# Substitutions in a minibinder against a phasin domain-containing protein

The target was a phasin domain-containing protein from Alphaproteobacteria.

Target sequence: MWELMRIGLEMQERMIEAQSKGLDVARSMMDAAEKQGDVARSALDMGEAMNRAGKAQADLFDRWINFWSGRL

Starting binder: HNETLEEKIKRLKKELVAAGKEIYSIADSAIKGSKQLVKDIEAAGGVSEKVKKQLRELKEALKELEKELIVLDKNIKKVEKI

Predicted complex (target, then binder):
């Protein structure tokens, strides 16, 4: 039980770090490719996809927290 | 060290793909772990209606994450083609 919570927290921490780094790279790519519209759009779409995936994982983790909190 | 614009975009492309794949891997592991936990809870039996509702909400969140990973994978492939 506690091990699963710890593993979940670790996964969430890793996701936040990966998302932060990935979004920084996506912004840098959009900036560098400003005049190459297709490249900039692809970088924007990737940044949005990473953001949405990270948010969906956070929601999943919130459901875990609520589930476990309700069983105190 | 002056990196050309083309070289910079190529480097950033590789970094962006790596970041996307890392996010995918982490989320995929969370999905698999969550599915196993749901399976174990349901197999234990004696699950109340309150717990059944909580499990349905968790399964919904799993499905939404799976949908977002499909989109992420599609965009990883799109960036790889640049």
């Amino acid at each position: 039980m506690w091990e699963l919570m710890r593993i979940g927290l670790e996964m969430q921490e890793r996701m936040i770090e990966a998302q932060s780094k990935g979004l920084d790279v996506a912004r840098s790519m959009m900036d560098a490719a400003e005049k190459q519209g297709d490249v900039a759009r692809s970088a924007l779409d990737m940044g949005e996809a990473m953001n949405r995936a990270g948010k969906a994982q956070a929601d999943l983790f919130d459901r875990w927290i609520n589930f476990w909190s309700g069983r105190l | 060290h002056n990196e050309t614009l083309e070289e910079k975009i190529k480097r950033l492309k590789k970094e962006l793909v790596a970041a996307g794949k890392e996010i995918y891997s982490i989320a995929d592991s969370a999905i698999k772990g969550s599915k196993q936990l749901v399976k174990d809870i349901e197999a234990a039996g004696g699950v109340s209606e309150k717990v059944k509702k909580q499990l349905r909400e968790l399964k919904e969140a799993l499905k939404e994450l799976e949908k977002e990973l499909i989109v992420l994978d599609k965009n990883i492939k799109k960036v790889e083609k640049i």

All structures and binding effects described here came from calculation, not experiment.

## Trial 1: K13A and L58I

Binder K13, on the first helix, grazed target M29, and L58, on the second, lay against target R63 and W64. Together, the substitutions were predicted to boost binding greatly and entered the working design. Binder A13 and I82 now both rested on M29, although I82 left target S42, and I58 kept the leucine's partners. Removing the long lysine may have let the binder settle around M29, but neither substitution was tested alone.

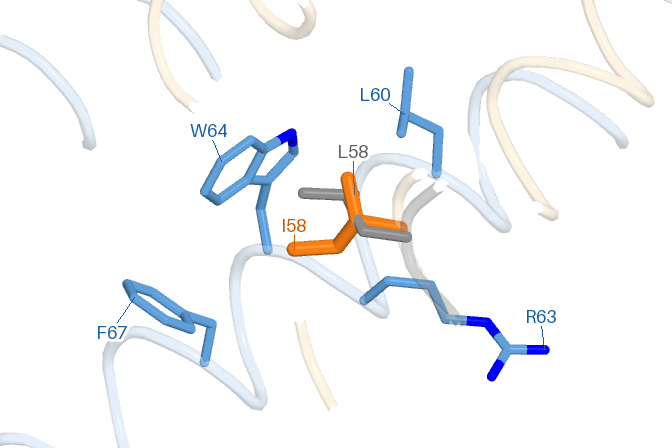
L58I beside target L60, R63, W64 and F67, with the old side chain gray, the new one orange and target residues blue. Dashes in these pictures mark polar contacts in a single prediction; some don't hold up in repeat predictions, and the text doesn't count them.

## Trial 2: I23V and Q54E

Binder I23 touched target M15, A18, Q19 and M50, while Q54 met target F67. Predicted binding was essentially unchanged, and the working design stood. The smaller V23 reached the same partners, and E54 added a salt bridge to target R71 without evident net benefit.

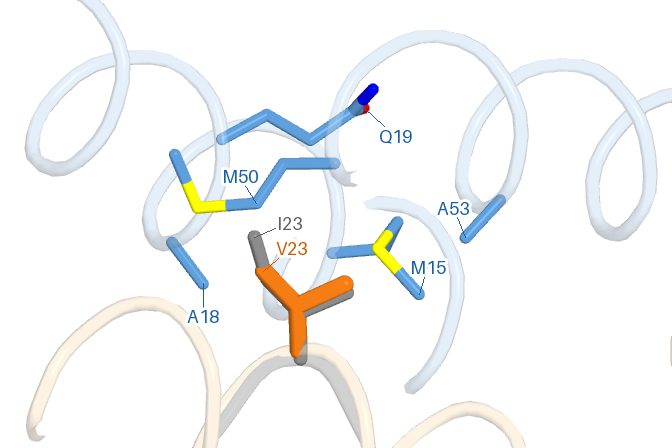
I23V among target M15, A18, Q19 and M50.

## Trial 3: I9K and L62E

Binder I9 sat against target A32 and A33, and L62 against target L60. The calculation disfavored this pair, which was dropped. K9 traded the alanines for a hydrogen bond to target Q36, and E62 scarcely reached L60. Charged side chains probably suited these nonpolar patches poorly.

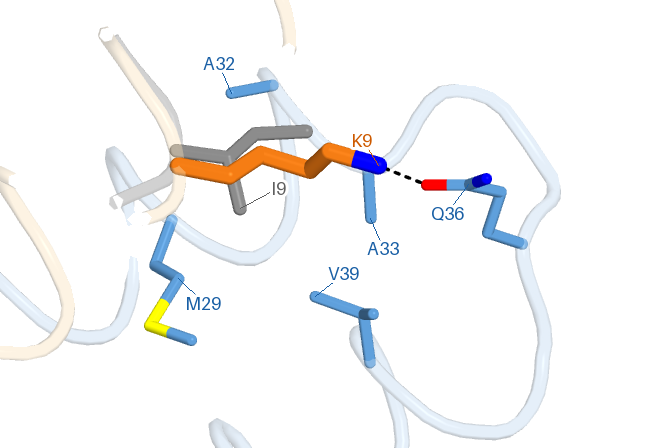
I9K near target A32, A33 and Q36.

## Trial 4: G20W and I26Q

On the first helix, G20 lightly touched target M50, and I26 lay along target R14 and M15. The substitutions were predicted to impair binding severely and were discarded. No reliable arrangement of the complex emerged, so new contacts could not be read. Tryptophan may have overfilled the glycine's space, or polar glutamine may have covered M15 poorly.

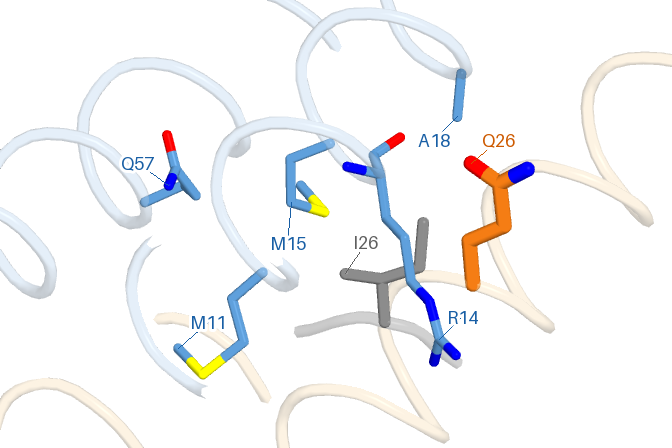
I26Q with target M11, R14, M15 and A18.

## Trial 5: L37T and L72A

Binder L37 contacted target L4 and W64, and L72 covered target A49 and M50. This variant was strongly disfavored by the calculation and set aside. T37 retained only W64, and A72 merely brushed A49. Shortening both leucines likely removed hydrophobic packing that new contacts from binder L55 and I58 to target F67 could not replace.

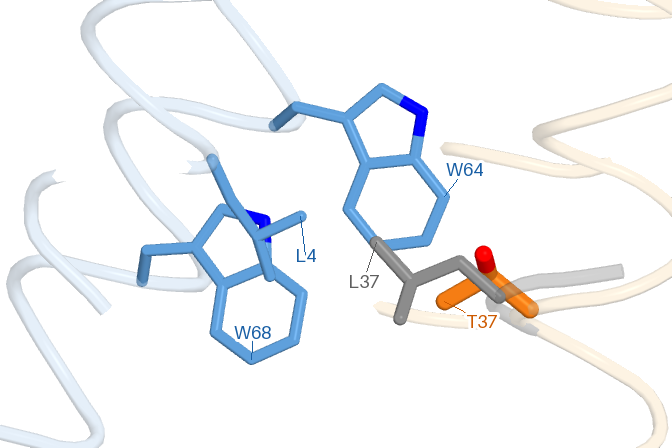
L37T beside target L4, W64 and W68.

## Trial 6: A27L and A30T

Both first-helix alanines made only faint contact, A27 with target M15 and Q57, and A30 with target M11, Q57 and L60. The pair was predicted to diminish binding and was not kept. L27 pressed against M15 and Q57, and T30 against Q57, while binder L72 lost target M50. Added bulk here may have disturbed packing farther along the interface.

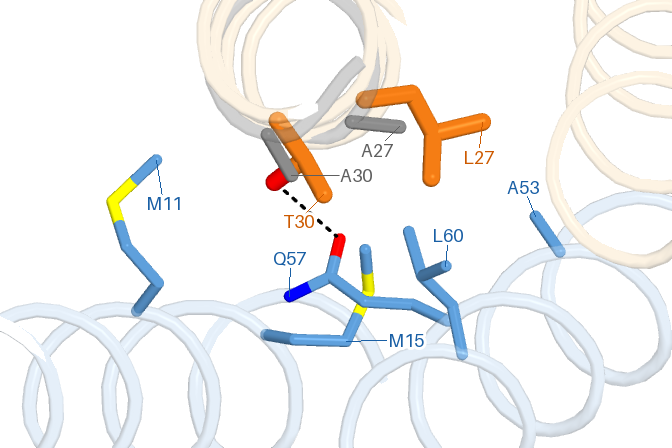
A27L and A30T near target M11, M15, Q57 and L60.

## Trial 7: I26L and V71F

Binder I26 rested on target R14 and M15, whereas V71 hardly reached target A49. The calculation showed no clear preference, so the working design remained. L26 preserved the isoleucine's contacts, as might be expected of an isomer. F71 engaged target A49 and R52, and the binder's A27 backbone hydrogen-bonded to target Q57; the contacts did not explain why these additions brought no gain.

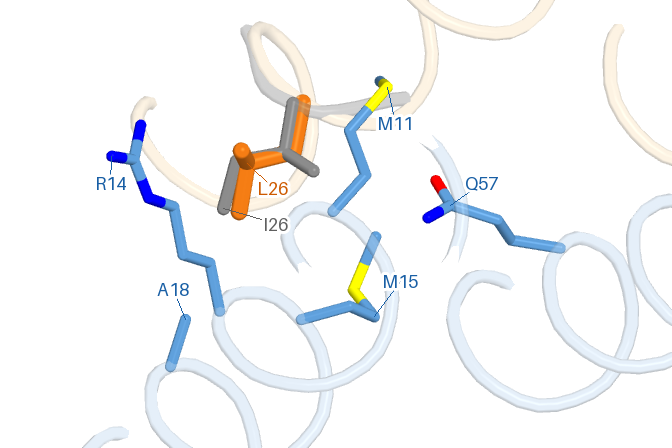
I26L with target R14, M15 and Q57.

## Trial 8: L62I and N75H

On the second helix, L62 met target L60, and N75 spanned target D45, M46 and A49. Predicted binding held about level, and neither substitution was adopted. I62 still covered L60, now joined by binder S34. H75 lost A49 and binder K78 lost target S42, suggesting that these contacts were minor or their loss was offset.

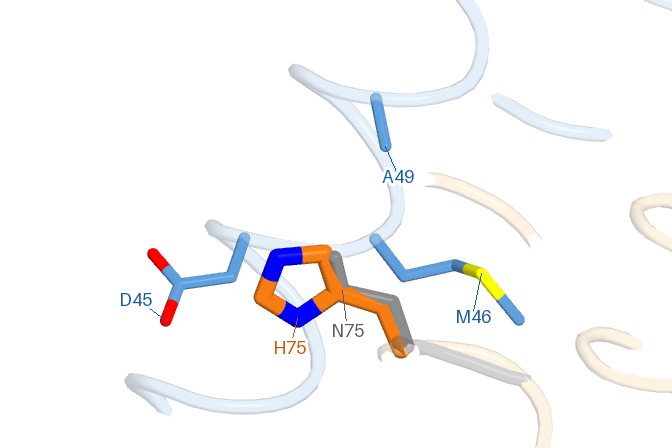
N75H beside target D45, M46 and A49.

## Trial 9: L5V and L37M

Binder L5 touched target A32, and L37 lay against target L4 and W64. The pair was neutral in the calculation and was not retained. V5 largely withdrew from A32, while M37 kept both partners and reached target W68. Methionine's long, nonpolar chain apparently served in place of leucine.

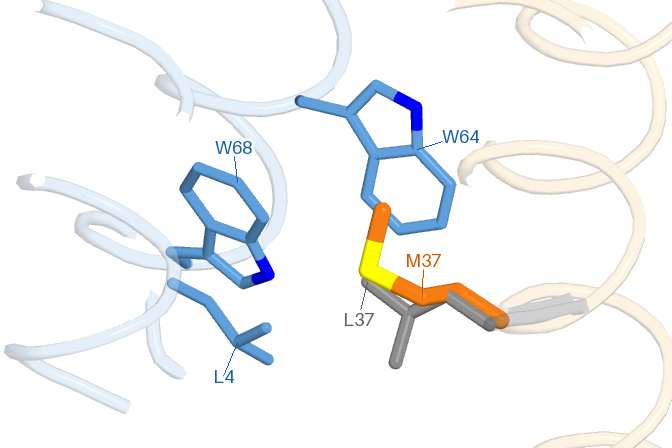
L37M among target L4, W64 and W68.

## Trial 10: I41V and E57D

Binder I41 leaned on target W64 and F67, and E57 formed a salt bridge with target R63. Little change in binding was predicted, leaving the working design as it was. V41 kept only F67, which binder V51 no longer touched. D57 held R63 through a backbone hydrogen bond, and binder E60 took over the salt bridge, perhaps compensating.

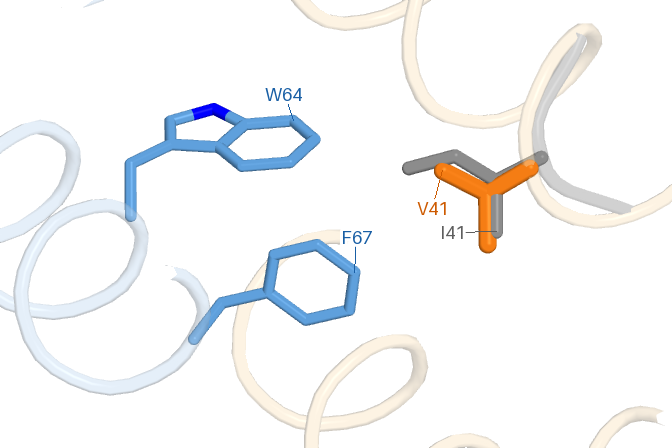
I41V beside target W64 and F67.

## Trial 11: L37W and E68Y

Binder L37 contacted target L4 and W64, while E68 touched target R52 and A53 and paired with the arginine's charge. The calculation neither favored nor disfavored the variant, which was not carried forward. W37 added target W68, and Y68 lay on R52 without a salt bridge. Position 37 seemed to have room for a large ring, though a gain there could have masked a loss at position 68.

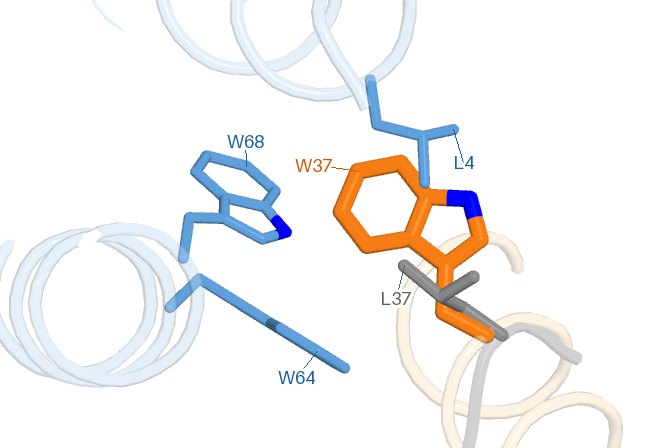
L37W among target L4, W64 and W68.

## Trial 12: A30W and I58M

Binder A30 skimmed target M11, Q57 and L60, and I58 sat on target R63 and W64. Binding was predicted to stay about the same, and the working design was unaltered. W30 spread across target G8, Q57, L60, F61 and W64, M58 added target F67, and binder E22 formed a salt bridge with target R14. Lost packing of binder L37 on target L4 and binder E57 on R63 may have cancelled these gains.

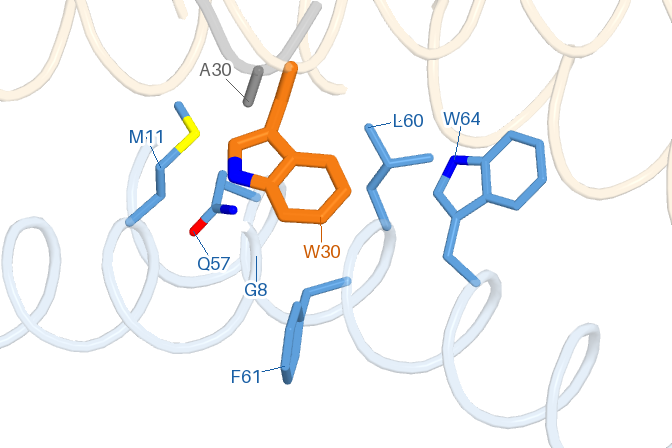
A30W with target G8, Q57, L60, F61 and W64.

## Trial 13: I41K and E57Y

Binder I41 lay against target W64 and F67, and E57 paired with target R63. These substitutions were predicted to diminish binding sharply and were rejected. The binder shifted on the target, and neither new residue held a stable contact. A charge at the aromatic patch, the lost salt bridge, or both may have dislodged it.

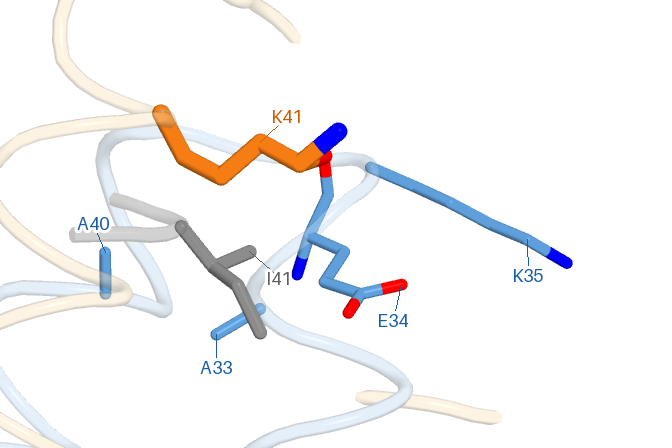
I41K with target A33, E34, K35 and A40, the old binder overlaid on the new pose.

## Trial 14: K8L and L12R

Early in the first helix, K8 touched target A32, and L12 touched target S28 and M29. With no appreciable effect on predicted binding, the pair was left out. L8 kept A32, while R12 lay along target V25 and M29 and hydrogen-bonded to S28. The arginine's nonpolar stem probably stood in for leucine.

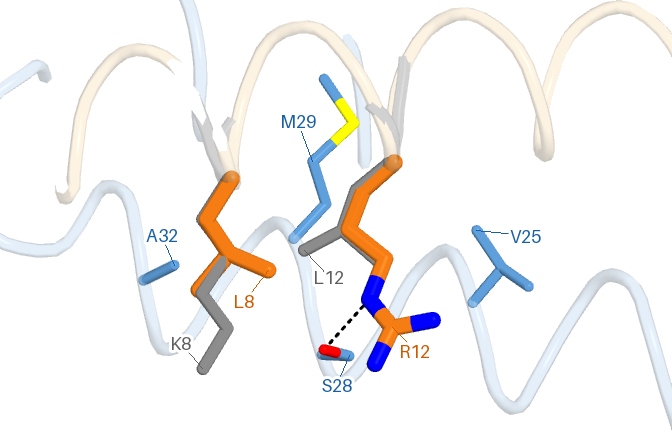
K8L and L12R near target V25, S28, M29 and A32.

## Trial 15: I41W and L62W

Binder I41 met target W64 and F67, and L62 covered target L60. The calculation heavily disfavored the two tryptophans, and both were discarded. The binder moved, and neither ring found a lasting partner. Binder S34 lost its hydrogen bond to W64, L37 left target L4, and V51 left F67. One or both rings were probably too large for the original fit.

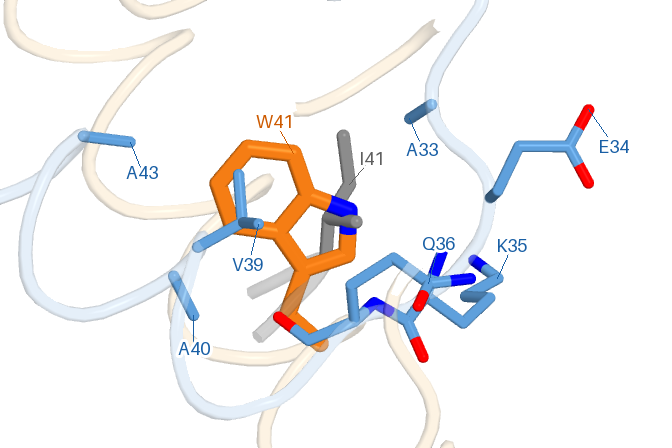
I41W with target A33, Q36, V39 and A40, the old binder overlaid on the new pose.

## Trial 16: V51E and E68Q

On the second helix, V51 touched target F67, while E68 contacted target R52 and A53 and formed a salt bridge with the former. The pair was predicted to improve binding and joined the working design. E51 kept F67 and gained packing and a salt bridge with target R71, and binder L55 also reached F67. Q68 retained its packing without the charge pair. The link to R71 plausibly helped, but it was not isolated, and a similar bridge in trial 2 had brought no net gain.

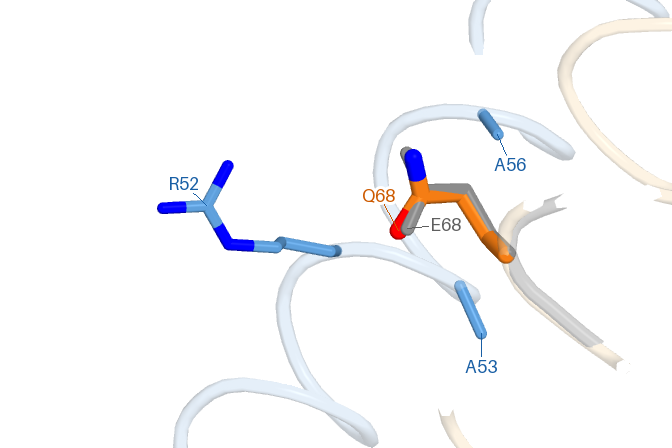
E68Q beside target R52, A53 and A56.

## The design with K13A, V51E, L58I and E68Q

The best design overall carried these four substitutions and was strongly favored over the start by the calculation, with a confidently modelled interface.

Final binder: HNETLEEKIKRLAKELVAAGKEIYSIADSAIKGSKQLVKDIEAAGGVSEKEKKQLREIKEALKELEKQLIVLDKNIKKVEKI

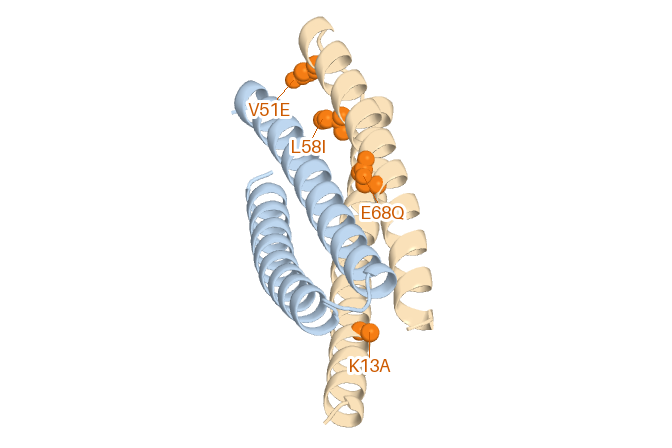
The final complex, with the target pale blue, the binder pale orange and side chains that differ from the start as orange spheres.

## What the predictions favored

The predictions favored a largely hydrophobic face across both binder helices, although paired substitutions left individual roles inferred. Binder position 37 suited a large nonpolar side chain (leucine, methionine or tryptophan) against target L4, W64 and W68. Moderate aliphatic residues suited position 41, at target W64 and F67, and position 62, at target L60. Binder I9, L16, I23, I26, I58 and L72 extended this face, with a small A13 at target M29. Binder E51 and E57 met target R71 and R63, whereas position 68 needed no charge.

The changes to avoid, each disfavored as part of a pair, were charges at binder positions 9, 41 and 62, tryptophan at 20, 41 and 62, shortened side chains at 37 and 72, I26Q, E57Y, and A27L with A30T. Extra contacts alone did not reliably improve predicted binding.